# A nanobody against a Pseudomonas phage tail assembly chaperone

The starting design is a nanobody that lies across a mostly helical face of its target, a phage tail assembly chaperone from Pseudomonas. All structures and binding outcomes here come from computation, and none has been measured.

Target sequence: MVARPSLNISLISALTVSTAEASARKAEAIERAWRSKMLESTQWLVIRDNEEMDMGEGTTLSAEQFKELLAYRQGLRDWPSTADFPNAEYRPVEPGWLEPVLQEHK

Starting design: QVQLVESGGGLVRPGGSLRLSCAASGSIASINLMGWYRQAPGKQRELVARILSNGVTGYADSVKGRFTISRDNAKNAVYLQMNSLKPEDTAVYYCNAFRLYPPPKDYWGQGTQVTVSS

In silico complex, binder last:
Amino acid sequence: MVARPSLNISLISALTVSTAEASARKAEAIERAWRSKMLESTQWLVIRDNEEMDMGEGTTLSAEQFKELLAYRQGLRDWPSTADFPNAEYRPVEPGWLEPVLQEHK
Amino acid sequence: QVQLVESGGGLVRPGGSLRLSCAASGSIASINLMGWYRQAPGKQRELVARILSNGVTGYADSVKGRFTISRDNAKNAVYLQMNSLKPEDTAVYYCNAFRLYPPPKDYWGQGTQVTVSS
Repeated sequence: MVARPSLNISLISALTVSTAEASARKAEAIERAWRSKMLESTQWLVIRDNEEMDMGEGTTLSAEQFKELLAYRQGLRDWPSTADFPNAEYRPVEPGWLEPVLQEHK
Repeated sequence: QVQLVESGGGLVRPGGSLRLSCAASGSIASINLMGWYRQAPGKQRELVARILSNGVTGYADSVKGRFTISRDNAKNAVYLQMNSLKPEDTAVYYCNAFRLYPPPKDYWGQGTQVTVSS
């Protein structure tokens, strides 16, 4: 039987669209989970800086590092609204000092 | 662009008070952090007080209990109430606003002189 070519093409096209939609939703879920993890893992730095300021003994982060932290966390909050979301290549860039600080806290 | 206009500096005797004001205008919607820095002759500029958009404040140790920062969001202004002033508080005071919306950027006022002297 010559399968109706348009039907076979339509089934292939529908499956291809459904697979692409599933992959896009998976990428979005990954990026939202990563964003949430990074916001959670960095929250203690904001809390510590505020507590150190309240105690008046100086802060572990410099004023410039604290601004960089706030800017990075804002980038994380905005990530799902950016044009490049959910492409992981274009994630907000973290400050270079951050990863060592997070590892010390483990 | 954000413009900051400072006022309230002056000459005061030790133990006196001053209130600094800083009005922000321009593209202010993304300002998350405002504050006051000061620079005395021969010294580095130092953070004096800061206030986040959620109202959380912080102070340098040398001014804690004497200075109070506050923010009036309706007027887009920040204030520094300075009480029990000491000669060591003599400096040029600069208003600072930090915009978090990309690209992040610092904005600075021109400075207002505070002199505490007998």

Numbering runs sequentially along each chain, without an antibody scheme. The target's Lys67 forms a salt bridge with the binder's Asp106, hydrogen bonds to its Tyr37 and Asn96, and rests against its Leu33 and Phe98. In CDR2, Arg50 pairs with target Asp49, hydrogen bonds to Asn50 and leans on Phe66. In CDR3, Leu100 covers target Leu70, Ala71 and Gln74, and Pro104 sits on Ala71. Framework residues Asp61 and Lys64 reach target Gly56 and Asp54, respectively.

Each mutant is built on the running best, initially this design.

## The CDR1 and CDR2 face

Together, L33W, L52P and Y59W render the binder less sticky toward the target in the prediction. Binder Leu33 normally rests on target Lys67, while Leu52 and Tyr59 only graze the surface. The mutant has no reliable placement. Tryptophan bulk or a proline-distorted CDR2 could be responsible, and the starting design stays.

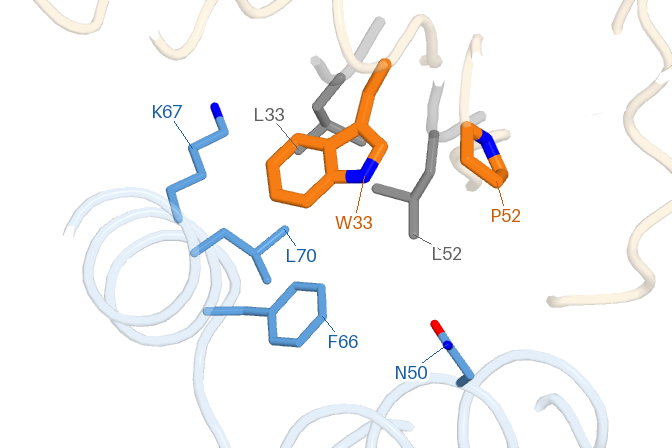
L33W and L52P near target Asn50, Phe66, Lys67 and Leu70, with old side chains gray, new ones orange and target residues blue, as in all close-ups. Each close-up shows one of several predicted models, with close polar atoms joined by dashes; the description keeps to bonds found in a majority of the models.

For the L52F and Y59F mutant, predicted binding is stronger than that of the running best. Where Leu52 only brushes target Asn50, Phe66 and Leu70, Phe52 settles against the latter two, plausibly because its ring reaches further over this hydrophobic patch. Position 59 still just grazes target Met53, and binder Leu33 loses its contact with Lys67. Neither substitution is isolated, and both carry forward.

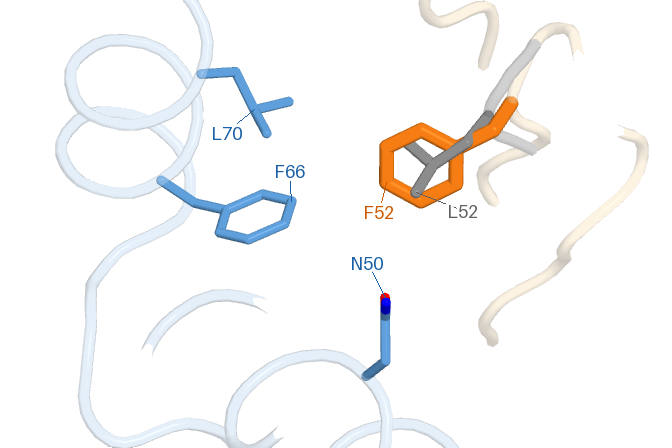
L52F beside target Asn50, Phe66 and Leu70.

## CDR3 along the Lys67 helix

Against the running best, the F59L and D106E mutant loses on predicted affinity. Binder Asp106 both pairs with and packs against target Lys67, though it lies near the like-charged target Glu64. Glu106 keeps the salt bridge and escapes that neighbor, but gives up the packing. Leu59 remains marginal at target Met53. The longer acid may fit less snugly, although either substitution could be the cause.

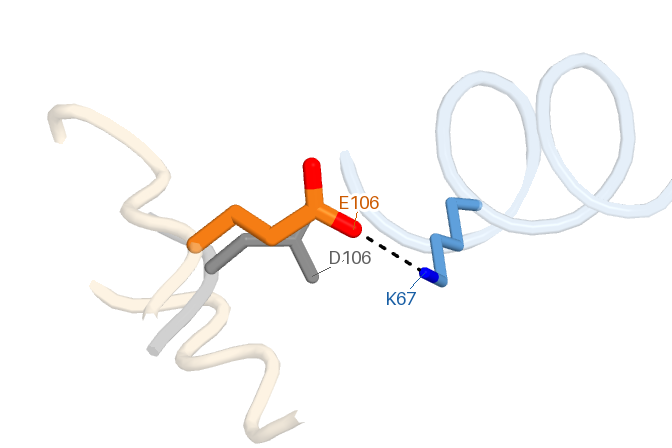
D106E beside target Lys67.

As a result of Y101S, predicted affinity is gained. Binder Tyr101 has no lasting contact, and serine only skims target Gln74 and Asp78, while binder Leu100 slips off Ala71. These contacts do not explain the gain, though a small polar residue may suit this edge better than an unused ring. Ser101 joins the running best.

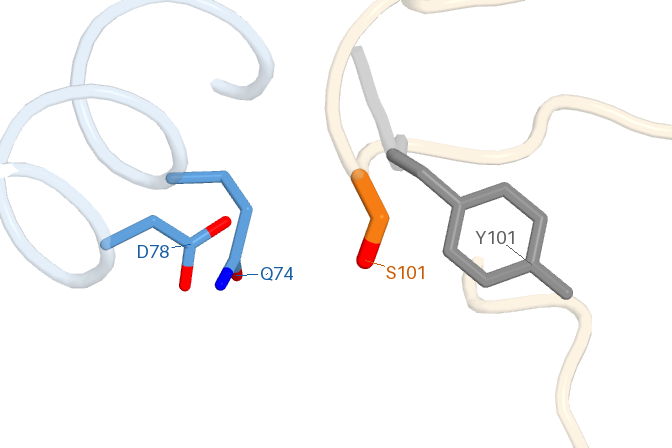
Y101S near target Gln74 and Asp78.

When F59H, F98Y and D106K go into the binder, predicted affinity falls steeply, and no dependable pose remains. Lys106 replaces the acidic partner of target Lys67 with a like charge, so repulsion is a reasonable suspect. The hydroxyl added to Phe98, which also lies against Lys67, and the histidine near target Met53 may contribute.

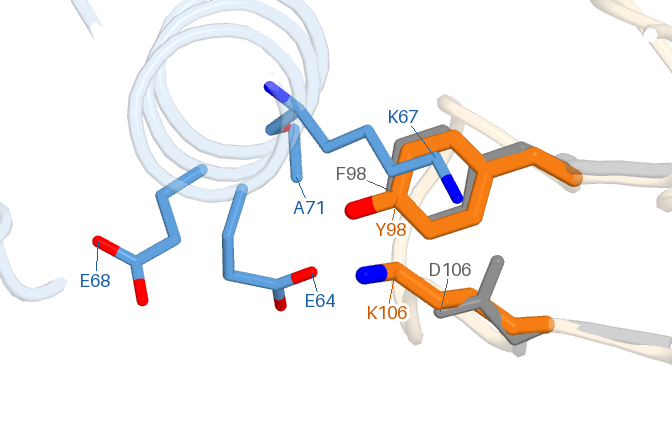
F98Y and D106K laid onto the earlier design's pose, with target Glu64, Lys67, Glu68 and Ala71.

## The Met53 patch and the Asp78 edge

The combination of R50K, G58S and L100I renders the binder much less sticky in the model, with no settled pose. Binder Arg50 engages target Asp49, Asn50, Met53 and Phe66. Lysine keeps its charge but lacks the flat guanidinium group that can hydrogen bond and pack at once. Ser58 adds a side chain near Met53, and Ile100 reshapes the side chain covering target Leu70 and Gln74. The effects of the three substitutions cannot be separated.

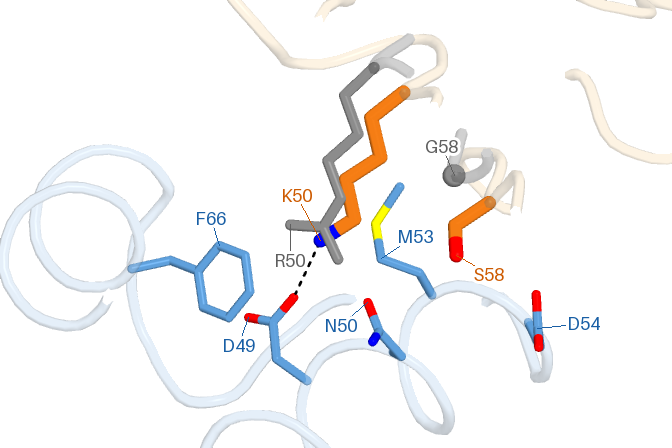
R50K and G58S with target Asp49, Asn50, Met53, Asp54 and Phe66.

The I31F and S101D mutant has weaker predicted binding than the running best. Binder position 31 stays out of steady contact with either side chain. Asp101 loses serine's light touch on target Gln74 and Asp78, perhaps because one acid avoids another. A new contact between binder Tyr37 and target Ala63 does not make up the difference.

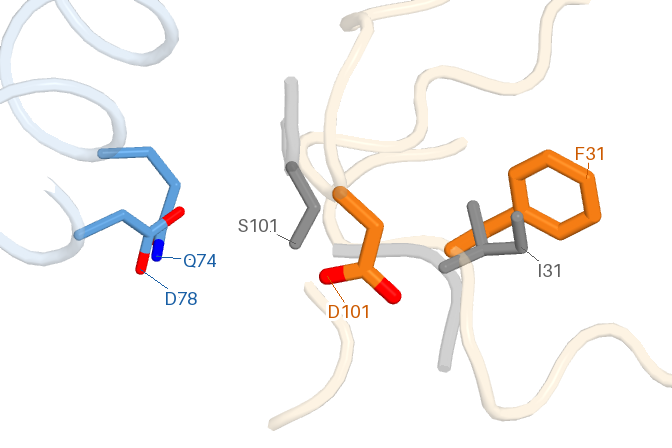
S101D and I31F, with target Gln74 and Asp78.

Against the running best, F59Y with S101D loses on computed affinity. Tyr59 grazes target Met53 just as phenylalanine does, while Asp101 now sits close to the negatively charged target Asp78. Both mutants carrying Asp101 fare worse, which suggests that this edge disfavors an acid.

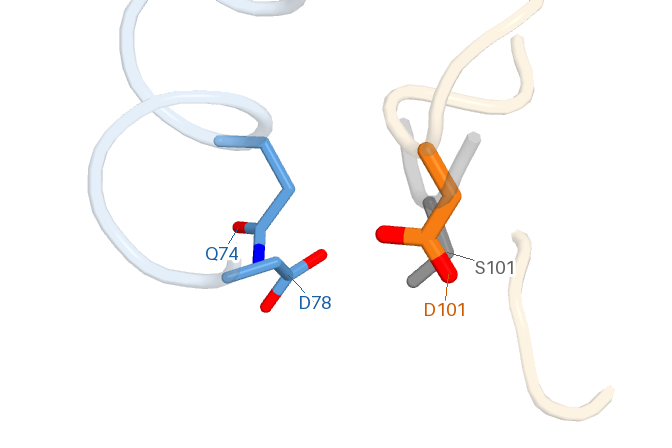
S101D near target Gln74 and Asp78.

As a result of L33N and G58N, much predicted affinity is lost, along with any trustworthy pose. In the running best, binder Leu33 only skims target Leu70, and Gly58 skims Met53. Asparagine puts polar groups near both hydrophobic side chains, and at position 58 it may also need room that glycine leaves free.

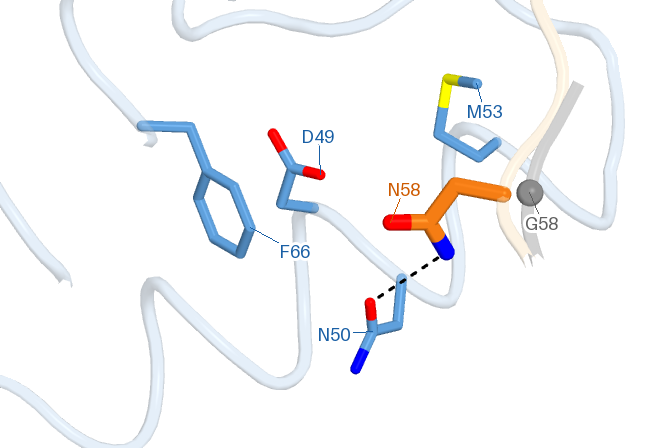
G58N with target Asp49, Asn50, Met53 and Phe66.

With G58Y and P104V in the binder, predicted affinity falls sharply, and the complex has no clear arrangement. Tyrosine brings a large ring where Gly58 passes target Met53, and valine replaces the proline resting on target Ala71. Every mutant so far that replaces Gly58 loses its pose, hinting at tight space or a backbone shape that needs glycine.

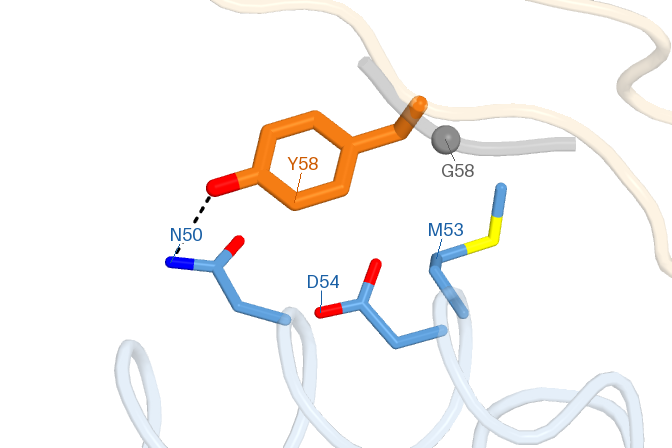
G58Y with target Asn50, Met53 and Asp54.

## The surroundings of Lys67 and Phe66

N96W, F98D and S101M render the binder far less sticky in the prediction, leaving its placement uncertain. Trp96 removes the amide that hydrogen bonds to target Lys67, and Asp98 removes the ring against that same lysine. An acid might seem a natural partner, but it cannot supply a ring's nonpolar surface. Met101 also adds bulk near target Gln74 and Asp78, so the cause is unresolved.

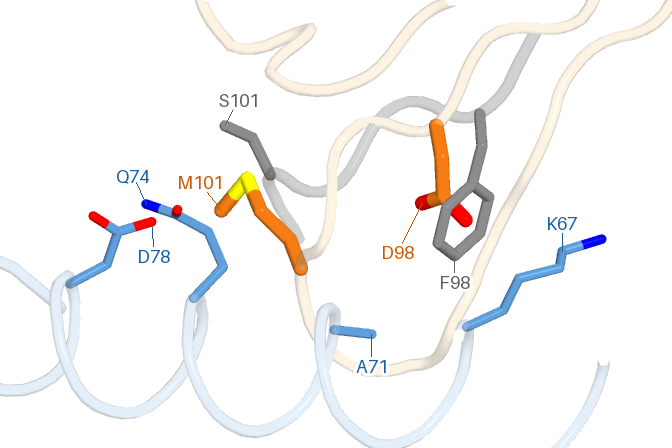
S101M and F98D with target Lys67, Ala71, Gln74 and Asp78.

For the S53R, F59Y and S101Y mutant, computed binding is far weaker than that of the running best. Arg53, like serine, finds no steady partner, and Tyr59 still grazes target Met53. Tyr101 brushes target Asp78 but not Gln74. Restoring it undoes an earlier gain, yet these small contact changes do not account for so large a drop.

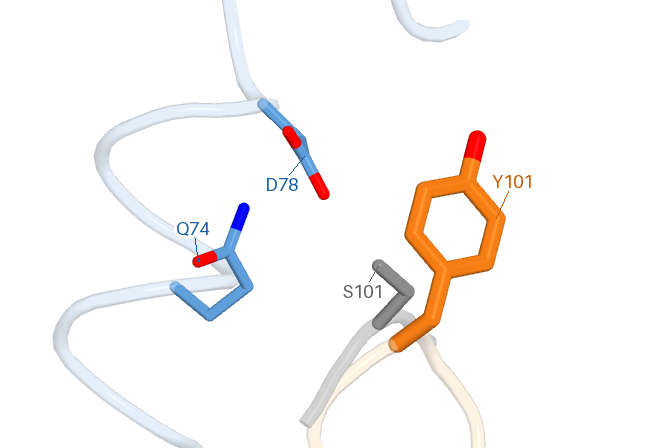
S101Y near target Gln74 and Asp78.

Against the running best, the G58S, F98V and D106S mutant loses heavily on predicted affinity and yields no credible pose. Ser106 cannot form the salt bridge with target Lys67, and Val98 offers that lysine less surface than phenylalanine. Binder Gly58 is replaced again as well, so there are several plausible causes.

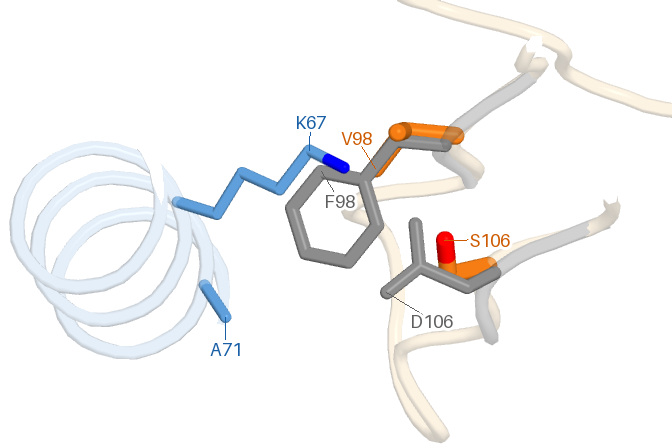
D106S and F98V laid onto the earlier design's pose, with target Lys67 and Ala71.

As a result of F52L and F59Y, predicted affinity is neither gained nor lost to any clear degree. Leu52 returns to brushing target Asn50, Phe66 and Leu70, Tyr59 stays marginal at Met53, and binder Phe98 picks up target Ala71. This mutant is the starting design plus Y101S, so the two phenylalanines appear to add little once Ser101 is present. The running best keeps them.

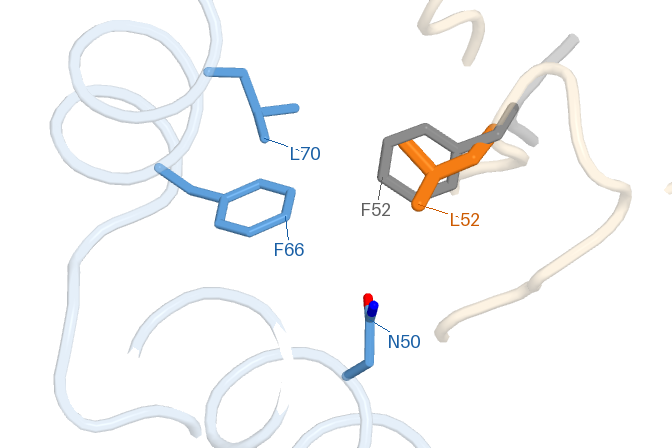
F52L beside target Asn50, Phe66 and Leu70.

When G58H, F98W and S101G enter the binder, predicted affinity falls a long way, with no reliable pose. His58 may crowd target Met53, Trp98 enlarges the ring against target Lys67, and Gly101 drops the side chain near Gln74 and Asp78. The result fits the pattern at position 58 without isolating it.

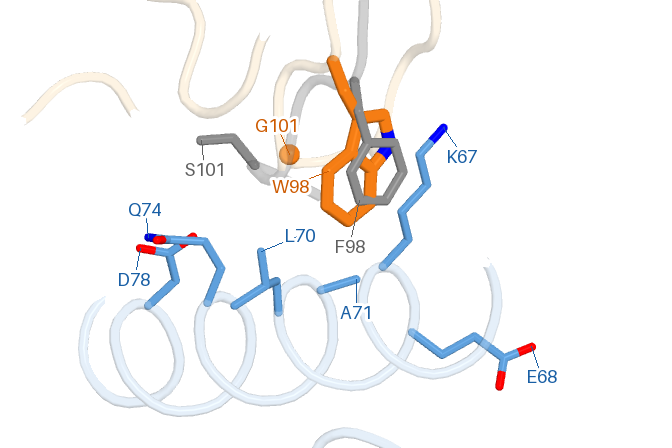
F98W and S101G with target Lys67, Glu68, Leu70, Ala71, Gln74 and Asp78.

## The CDR loops over Leu70 and Ala71

V56N, P103G and P104V render the binder much stickier in the prediction. Positions 56 and 103 have no steady contact before or after, Val104 takes over proline's seat on target Ala71, and binder Tyr37 loses its hydrogen bond to Lys67. The contacts do not explain the gain, though removing adjacent prolines may let CDR3 settle more comfortably. Val104 is evidently tolerated here, which casts further suspicion on G58Y in the earlier pairing. All three substitutions carry forward.

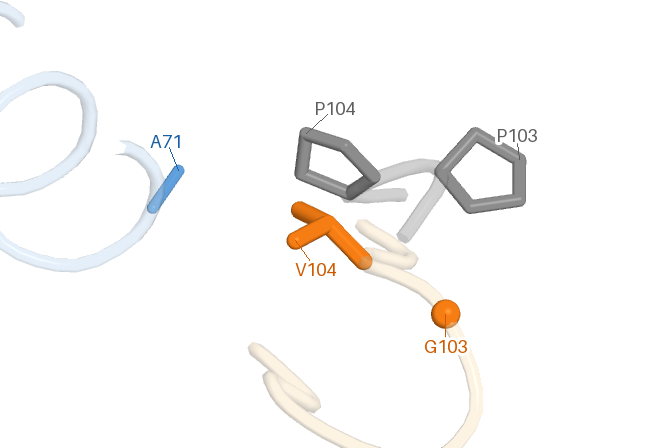
P104V and P103G with target Ala71.

The T57K and L100W mutant shows weaker computed binding than the running best. Lys57 only grazes target Asp54, as threonine does, and forms no salt bridge. Trp100 adds target Ala71 to leucine's contacts with Leu70 and Gln74, and binder Ser101 now rests on Gln74. The broader contact does not explain the loss, which could stem from either substitution.

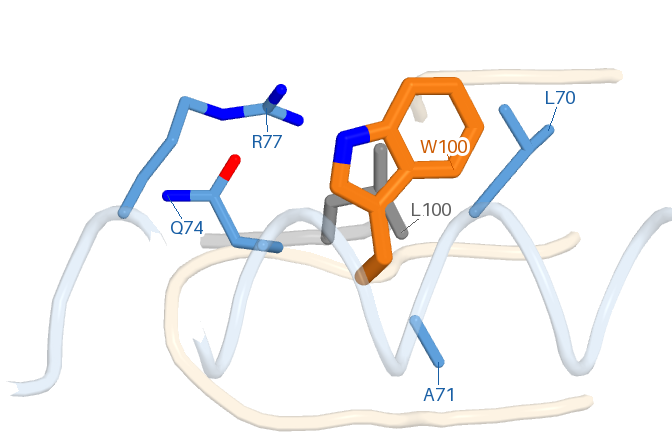
L100W with target Leu70, Ala71, Gln74 and Arg77.

Against the running best, the F52L, F59I and D106Y mutant loses badly on predicted affinity, and its pose cannot be trusted. Leu52 gives up the ring on target Phe66, Ile59 alters a marginal contact with Met53, and Tyr106 removes the charge paired with Lys67. Since Leu52 is tolerated in an earlier mutant, the missing salt bridge is a likelier suspect.

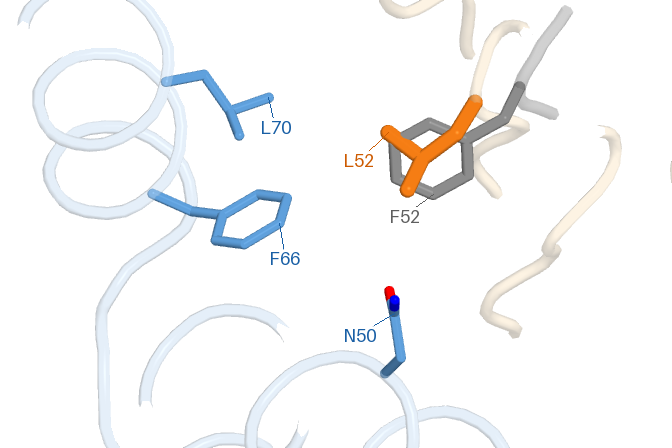
F52L with target Asn50, Phe66 and Leu70.

## What the target favors

The overall best carries L52F, V56N, Y59F, Y101S, P103G and P104V. It has a confidently modelled interface and far stronger predicted binding than the start.

Final design: QVQLVESGGGLVRPGGSLRLSCAASGSIASINLMGWYRQAPGKQRELVARIFSNGNTGFADSVKGRFTISRDNAKNAVYLQMNSLKPEDTAVYYCNAFRLSPGVKDYWGQGTQVTVSS

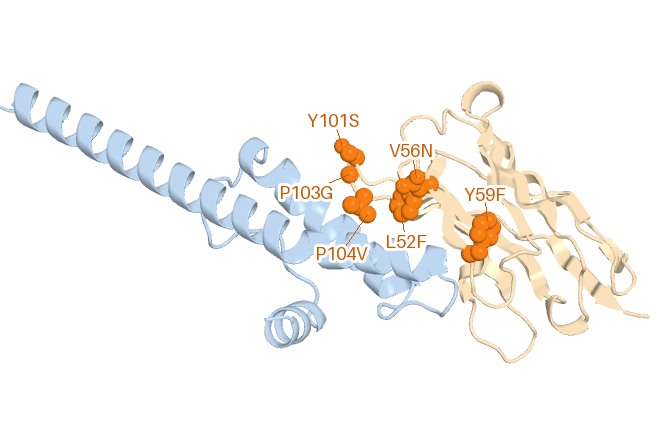
The whole final complex, with the target pale blue, the binder pale orange and side chains that differ from the start as orange spheres.

The predictions favor surrounding target Lys67 with a short acid at binder position 106, a hydrogen-bonding amide at 96 and a phenylalanine at 98. They also favor keeping binder Arg50, which joins a salt bridge at Asp49 to contacts with Asn50, Met53 and Phe66. Hydrophobic side chains cover the neighboring surface: Leu100 on target Leu70 and Gln74, Val104 on Ala71, and Phe52 on Phe66, although leucine can serve at 52. In the framework, Tyr37 and Leu47 rest on target Ala63, while Asp61 and Lys64 meet Gly56 and the backbone of Asp54.

The predictions also favor serine over tyrosine at binder position 101, and Gly103 with Val104 in place of the prolines, tested together with Asn56. They argue against replacing Gly58, removing or reversing the charge at 106, or placing an acid near target Asp78. These cautions are inferences from combined substitutions, and whether any of the designs really binds is unknown.